# Side-chain requirements of a minibinder against an acyl carrier protein

The surface covered by the binder on its target, the acyl carrier protein from Alteromonadales, consisted of a largely nonpolar helix face, an adjoining loop and a short helical segment, with acidic side chains around the hydrophobic patches. The 66-residue minibinder laid its first helix along that face and reached the short segment with a loop and its third helix. All structures and outcomes described here were computed, and binding was never measured.

Target sequence: MPAQQTLIEAFAVALEIEPQEVVDSLTYSEHPKWDSTAHMILVAQLEADFDVMFEIDDIIDMSSVKKAKEILTKYQPSLSFDG

Starting binder sequence: SPPSKEERIEESLERLASLHEFLRSFAEAGLTEEGEEELARELRERFGVKSPEALEQLVKYARRLQ

Predicted complex (target, then binder):
């Protein structure tokens, strides 16, 4: 699953966590490594990996892995995330 | 020639750092009710923030930078 793997790797790198921790329910408010610095790195990584430029509204709304998938699908409707 | 992935990441980080530095400058000035209204206006006009919820979260974040 190229999109799923790409997303998992971006989160793991940016948050410095293990890939298996990257699940839909992972949230900004609950994970200590998902702080504001990590969030900026995550956004930059996703923009580069998916070749998108997020509006600031979407950057702020990206509060969980599930939300990240929903936002990316808005920018690239053909994406498919199995997980 | 097209930018490399590393160059795209750097460009994204520079854009986000510009927003963060903007928020920090308002926080250092000491946020009053009038200052927060000015911050919200600047976020809409300069950074394209549209939703009231996003504006509120950014203002709350700026308060924490104090």

Each variant was made by substituting residues of the running best and was compared with it. Residues belong to the binder unless assigned to the target.

## The first helix and the edge of the third

The first variant combined leucine 13 to lysine with alanine 54 to glycine, and computed binding went down sharply. Leu13 had rested against target Ile41 and Ala44, and Ala54 against target Asp57 and Ile60; the variant could not be placed reliably on the target. A charge on a nonpolar patch and a helix-loosening glycine were both plausible causes.

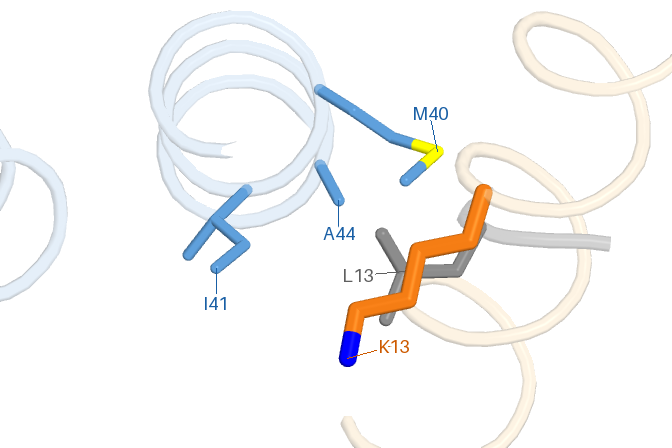
Leucine 13 to lysine, with the old side chain in gray, the new one in orange and target Met40, Ile41 and Ala44 in blue. Only one of the repeated predictions is pictured each time, with dashes for its possible hydrogen bonds; only those that persist from model to model count as bonds in the text.

Isoleucine 9 to leucine, together with leucine 13 to arginine, was predicted to weaken binding greatly. Ile9 had touched target Ala48, and again no dependable bound arrangement emerged. The two variants suggested that the patch beneath position 13 resisted positive charge despite the target's acidity, although neither isolated that change.

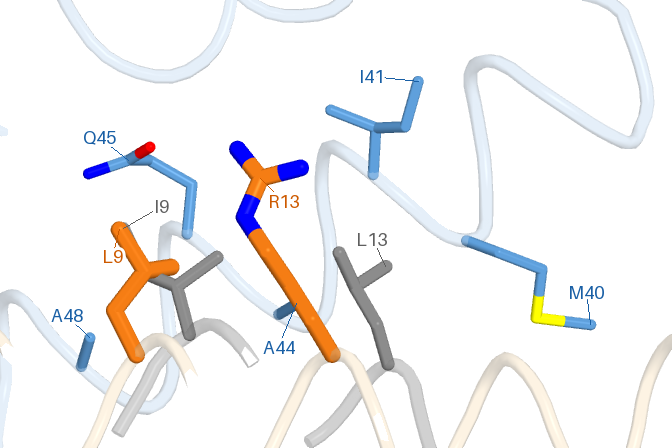
Isoleucine 9 to leucine and leucine 13 to arginine, with target Met40, Ile41, Ala44, Gln45 and Ala48.

Tyrosine 61 to glutamate was predicted to strengthen binding and entered the running best. Tyr61, on the third helix, had leaned on target Ser36 and hydrogen-bonded to it, whereas Glu61 had no lasting partner. Leu13 gained a contact with target Met40, so the first helix may have settled more favorably.

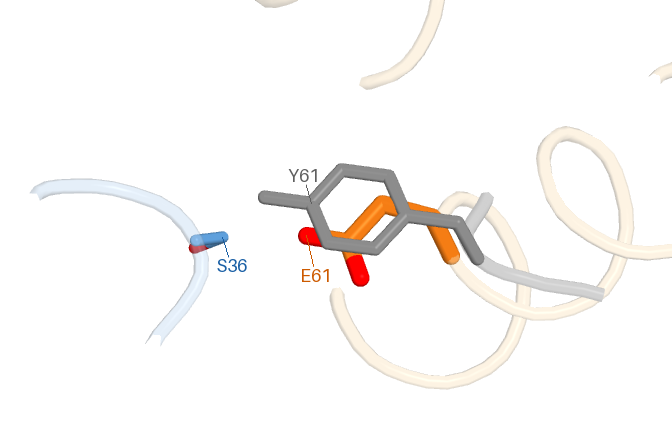
Tyrosine 61 to glutamate, beside target Ser36.

With alanine 17 to glycine and leucine 19 to methionine, computed binding went down. Both sites lay on the first helix, where position 17 still grazed target Met40 and position 19 still met target Ile56. The contacts did not explain the loss, though both substitutions added flexibility.

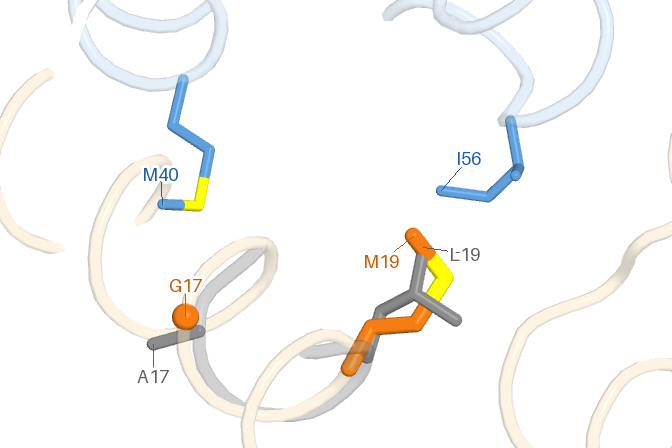
Leucine 19 to methionine and alanine 17 to glycine, with target Met40 and Ile56.

Arginine 64 to glutamate left computed binding about the same and was not retained. Neither side chain engaged the target steadily from this third-helix site. Elsewhere, Arg8 lost its hydrogen bond to the backbone of target Ala48, and Ile9 its contact with target Ala44, at no evident cost.

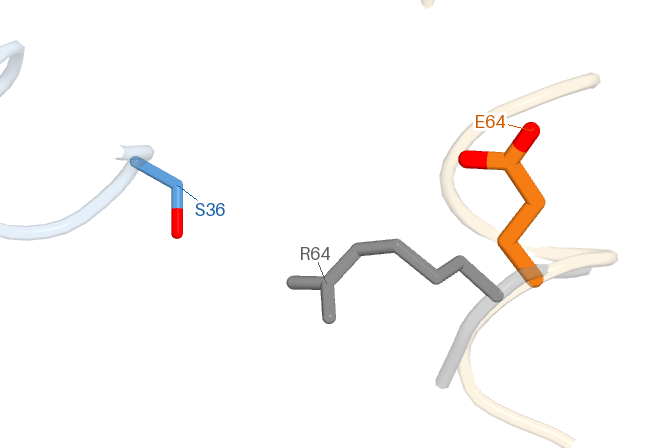
Arginine 64 to glutamate, with target Ser36.

On its own, leucine 19 to methionine was disfavored by the calculation. Met19 kept the contact with target Ile56, while Ser51 gained a hydrogen bond to target Asp57 and Ile9 parted from target Ala44. Branched leucine probably fitted this spot better than the more flexible methionine.

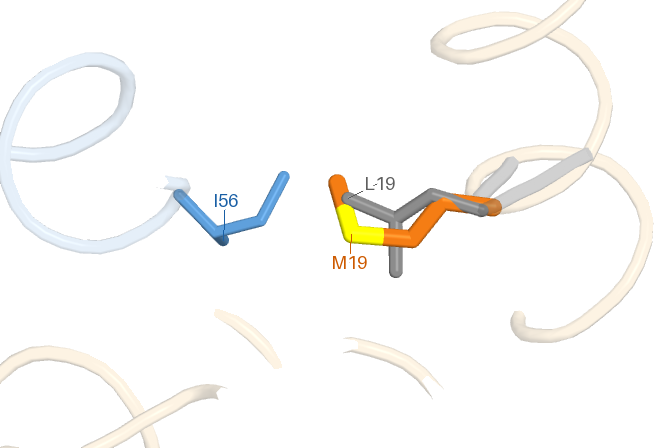
Leucine 19 to methionine, against target Ile56.

The next variant joined lysine 5 to isoleucine, leucine 13 to isoleucine and alanine 17 to glycine, and was predicted to diminish binding severely. Lys5 had formed a salt bridge with target Asp49, and Leu13 had covered target Met40, Ile41 and Ala44. No reliable complex was obtained, and the lost charge, altered branching and glycine could each have contributed.

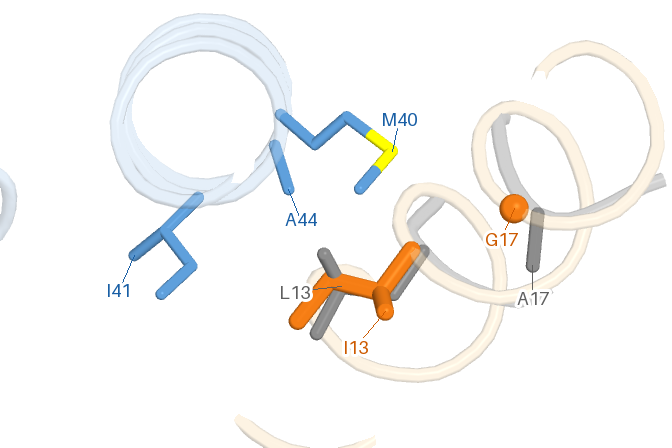
Leucine 13 to isoleucine and alanine 17 to glycine, with target Met40, Ile41 and Ala44.

Glutamate 61 to histidine lowered computed binding. Neither residue held a steady contact with the target, so the preference for glutamate over both histidine and tyrosine had no direct explanation in its own contacts.

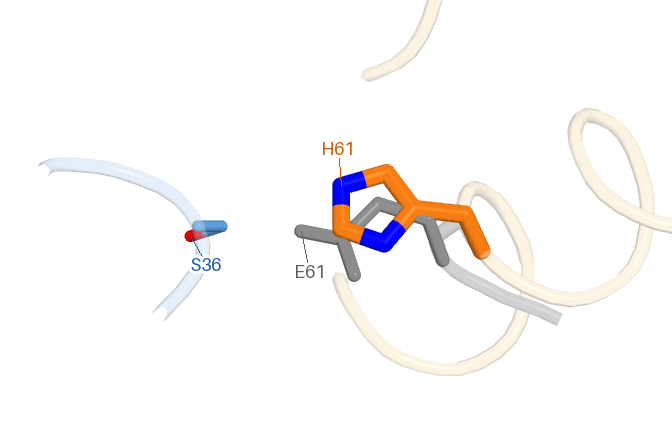
Glutamate 61 to histidine, with target Ser36.

## The center of the interface and the binder loop

When arginine 15 to isoleucine, lysine 50 to leucine and alanine 54 to isoleucine were combined, computed binding fell steeply. Arg15 had made a salt bridge with target Glu47 and a hydrogen bond to the backbone of target Phe54. The backbone of Lys50 had bonded to target Asp57, against which Ala54 also sat. The variant's placement was uncertain, but losing the arginine's polar bonds or crowding position 54 could have accounted for the fall.

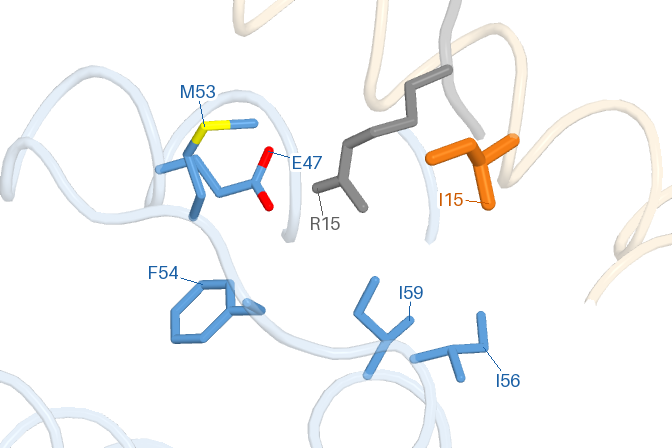
Arginine 15 to isoleucine, with target Glu47, Met53, Phe54, Ile56 and Ile59.

Leucine 16 to isoleucine, paired with phenylalanine 47 to glutamine, was strongly disfavored by the calculation. Position 16 still lay against target Met40 and Val43, and position 47, on the second helix, still only brushed target Ile56. However, Leu19 lost its contact with that isoleucine, while Glu61 gained a hydrogen bond to target Ser36. Either substitution might have shifted the helices, through altered branching or poorer packing within the binder.

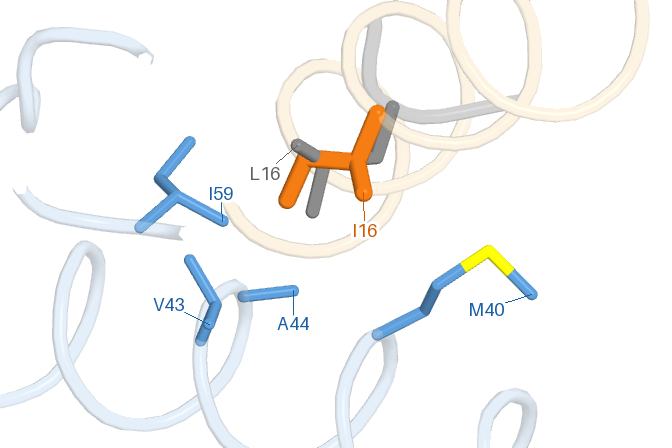
Leucine 16 to isoleucine, with target Met40, Val43, Ala44 and Ile59.

Serine 12 to threonine, glutamate 45 to arginine and alanine 54 to serine were together predicted to boost binding, and all were carried forward. Thr12 preserved the serine's hydrogen bond to target Glu47 and contact with target Ala44, and with its extra methyl group also pressed against target Val43 and Glu47. Ser54 gave up target Ile60 but hydrogen-bonded to target Asp57, while position 45 remained without a steady partner.

Elsewhere, Lys5 reached target Ala48, Arg8 moved its hydrogen bond from the backbone of target Ala48 to that of target Val52, and Leu13 left target Ile41. The new contacts at positions 12 and 54 offered likely explanations, but their effects could not be separated.

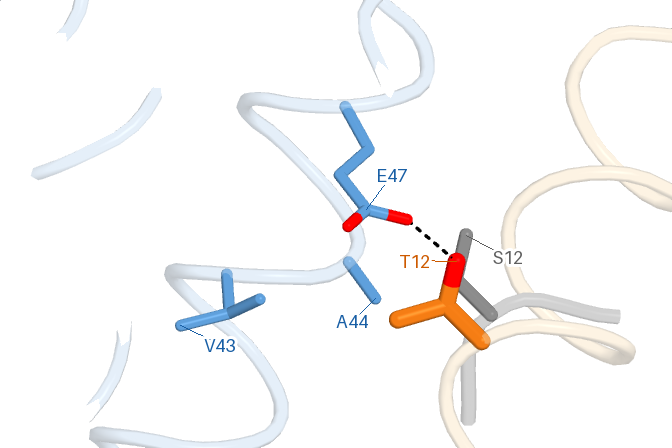
Serine 12 to threonine, with target Val43, Ala44 and Glu47.

A variant carrying threonine 12 to alanine, serine 51 to aspartate and serine 54 to alanine was predicted to weaken binding greatly. Ala12 touched only target Ala44, and the side-chain hydrogen bonds from positions 51 and 54 to target Asp57 disappeared. Asp51 kept the backbone bond but probably introduced charge repulsion. Gains elsewhere, including Leu13 against target Ile41 and a hydrogen bond from His20 to target Ser36, evidently did not compensate.

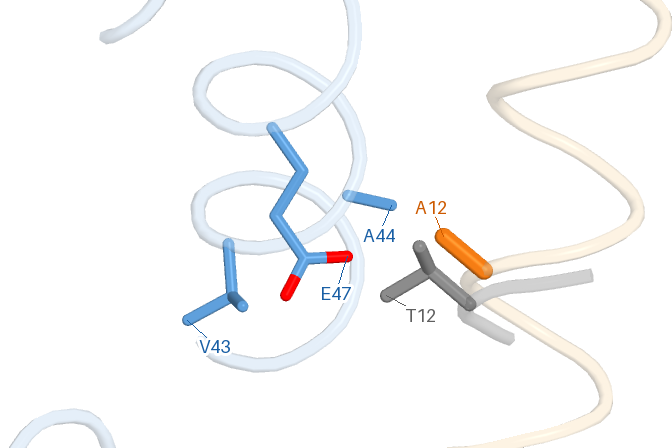
Threonine 12 to alanine, with target Val43, Ala44 and Glu47.

With glycine 48 to lysine and glutamine 57 to isoleucine, computed binding went up, and this variant became the running best. Like the glutamine, Ile57 lay against target Ile60, but it offered a wholly nonpolar side chain. Position 48, in the loop, remained at the fringe of target Asp57, where a positive charge might have attracted the acidic surface. Either change could have supplied the gain.

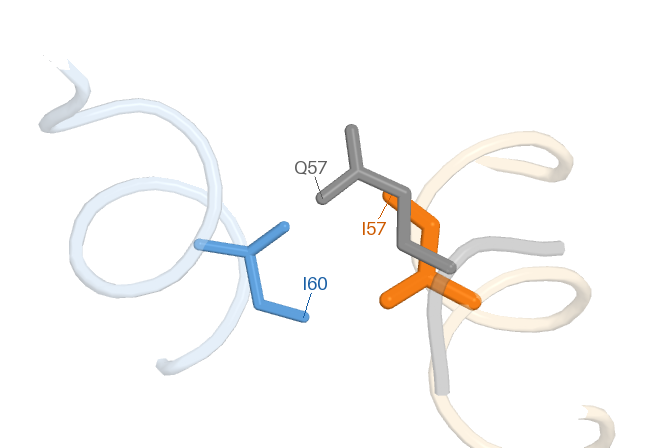
Glutamine 57 to isoleucine, against target Ile60.

## The flanks of the first helix and the acidic rim

Isoleucine 9 to arginine was predicted to diminish binding. Ile9 had spanned target Ala44, Gln45 and Ala48, whereas Arg9 reached only the first two. A compact hydrophobic side chain apparently suited these alanines better than a long, charged one.

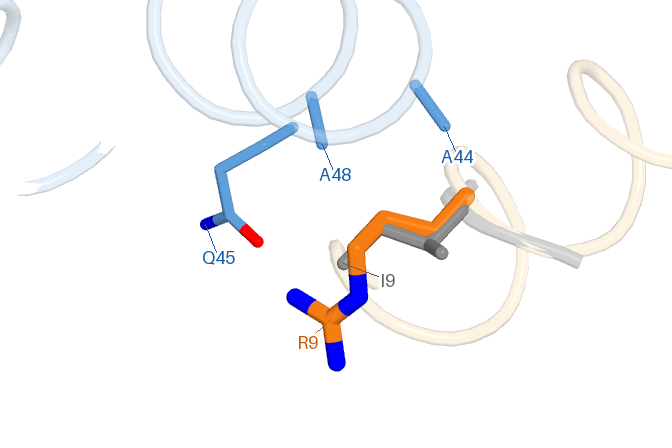
Isoleucine 9 to arginine, with target Ala44, Gln45 and Ala48.

The combination of leucine 19 to methionine, histidine 20 to aspartate and lysine 48 to glycine brought computed binding down. Contacts at these positions were unchanged, including that of position 19 with target Ile56. The result agreed with the earlier cost of Met19, though the other substitutions may have shared in it.

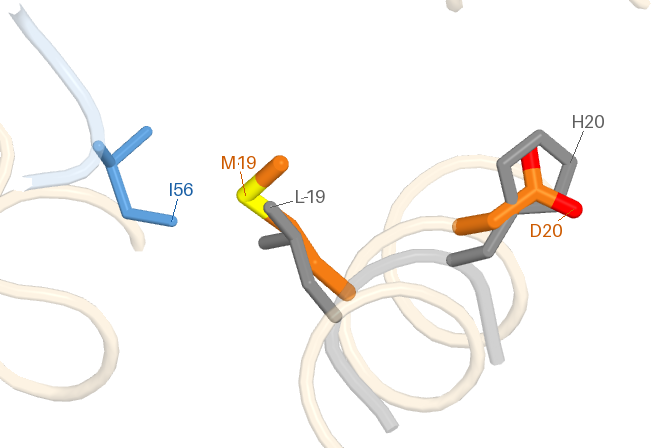
Leucine 19 to methionine and histidine 20 to aspartate, with target Ile56.

Histidine 20 to aspartate alone made no appreciable difference to computed binding and was not kept. Neither residue had a persistent target contact, which pointed to Met19 or Gly48 as the source of the preceding loss.

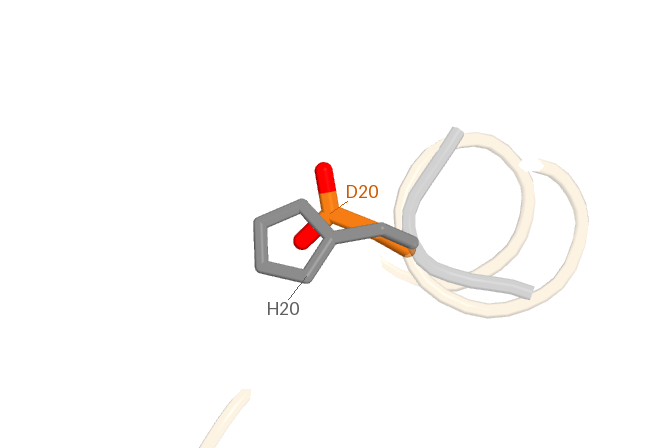
Histidine 20 to aspartate, with no target residue near enough to be drawn.

Leucine 23 to valine, made with lysine 48 to glycine, was heavily disfavored by the calculation. Position 23 had no steady target contact before or after, and position 48 only skimmed target Asp57, so the contacts left the result unexplained. Valine may have disturbed the binder's own fold, and removing the lysine may have reduced electrostatic attraction.

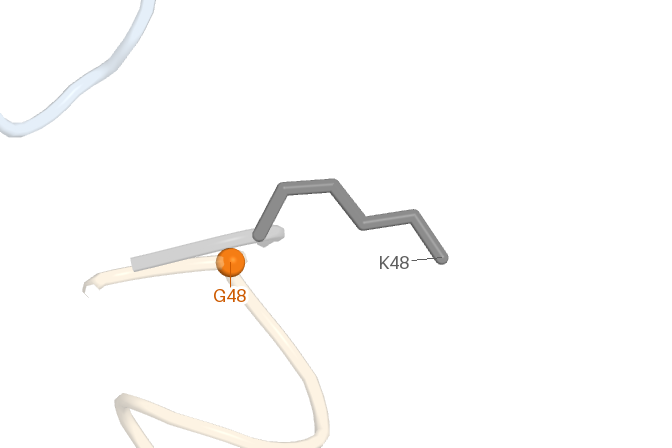
Lysine 48 to glycine, with no target residue close enough to appear.

Lysine 5 to arginine, serine 51 to aspartate and serine 54 to alanine were jointly predicted to weaken binding. Arg5 maintained the salt bridge with target Asp49, and Ala54 touched target Ile60, but Ile9 lost target Ala48. Both serine side-chain bonds to target Asp57 again vanished, supporting the inference that this polar site mattered.

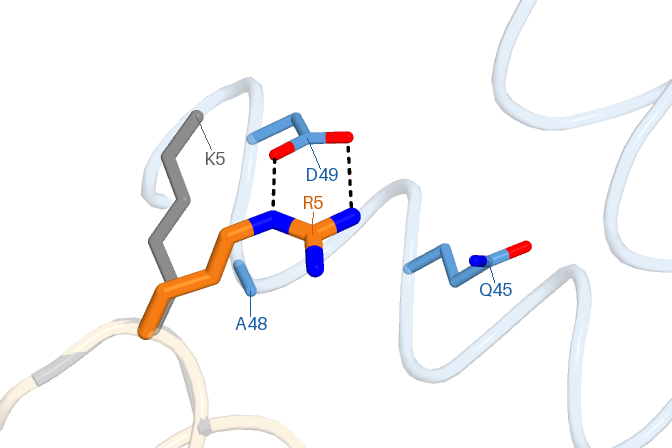
Lysine 5 to arginine, with target Gln45, Ala48 and Asp49.

After arginine 8 to lysine, computed binding stayed roughly level, and the running best kept its arginine. Lys8 retained the salt bridge with target Asp51 and the contact with target Ala48. It lacked the hydrogen bonds to the backbone of target Glu47 and Val52, which therefore seemed dispensable.

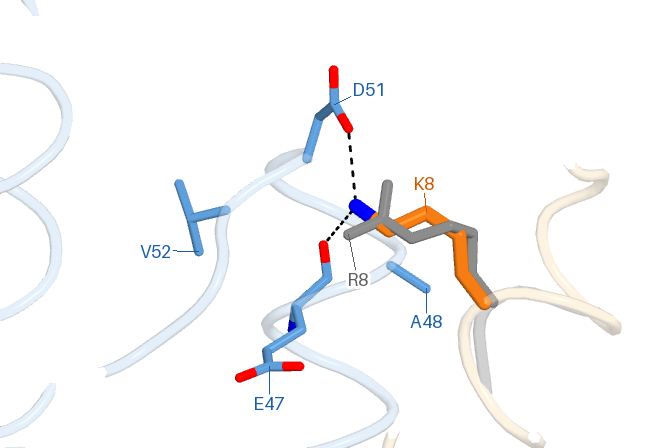
Arginine 8 to lysine, with target Glu47, Ala48, Asp51 and Val52.

## The interface as a whole

The best design overall carried serine 12 to threonine, glutamate 45 to arginine, glycine 48 to lysine, alanine 54 to serine, glutamine 57 to isoleucine and tyrosine 61 to glutamate. The calculation favored it far above the starting binder, and its interface was predicted with confidence.

Final binder sequence: SPPSKEERIEETLERLASLHEFLRSFAEAGLTEEGEEELARELRRRFKVKSPESLEILVKEARRLQ

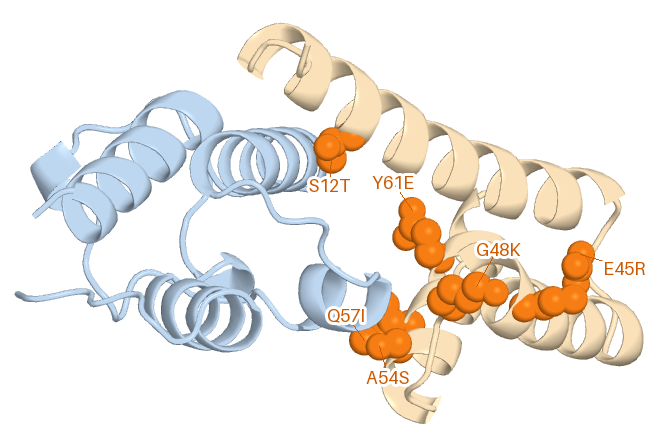
The final complex, with the target in pale blue, the binder in pale orange and side chains that differ from the start as orange spheres.

The predictions favored a hydrophobic stripe along the first helix: Ile9, Leu13 and Leu16 over target Met40, Val43, Ala44 and Ala48, with Thr12 both packing there and hydrogen-bonding to target Glu47. Leu19 and Val49 covered target Ile56, while Ile57 and Leu58 covered target Ile60. Around this core, the favored design set positive side chains at positions 5, 8, 15 and 50 against target Asp49, Asp51, Glu47 and Glu55, respectively. It held target Asp57 with the loop backbone and small hydroxyl side chains at positions 51 and 54.

The predictions disfavored arginine at position 9, methionine at 19, and tyrosine or histidine in place of glutamate at 61. On the less certain evidence of combined substitutions, they also argued against positive charge at 13, β-branched replacements for the leucines at 13, 16 and 23, aspartate at 51, and removing the polar partners of target Glu47 and Asp57.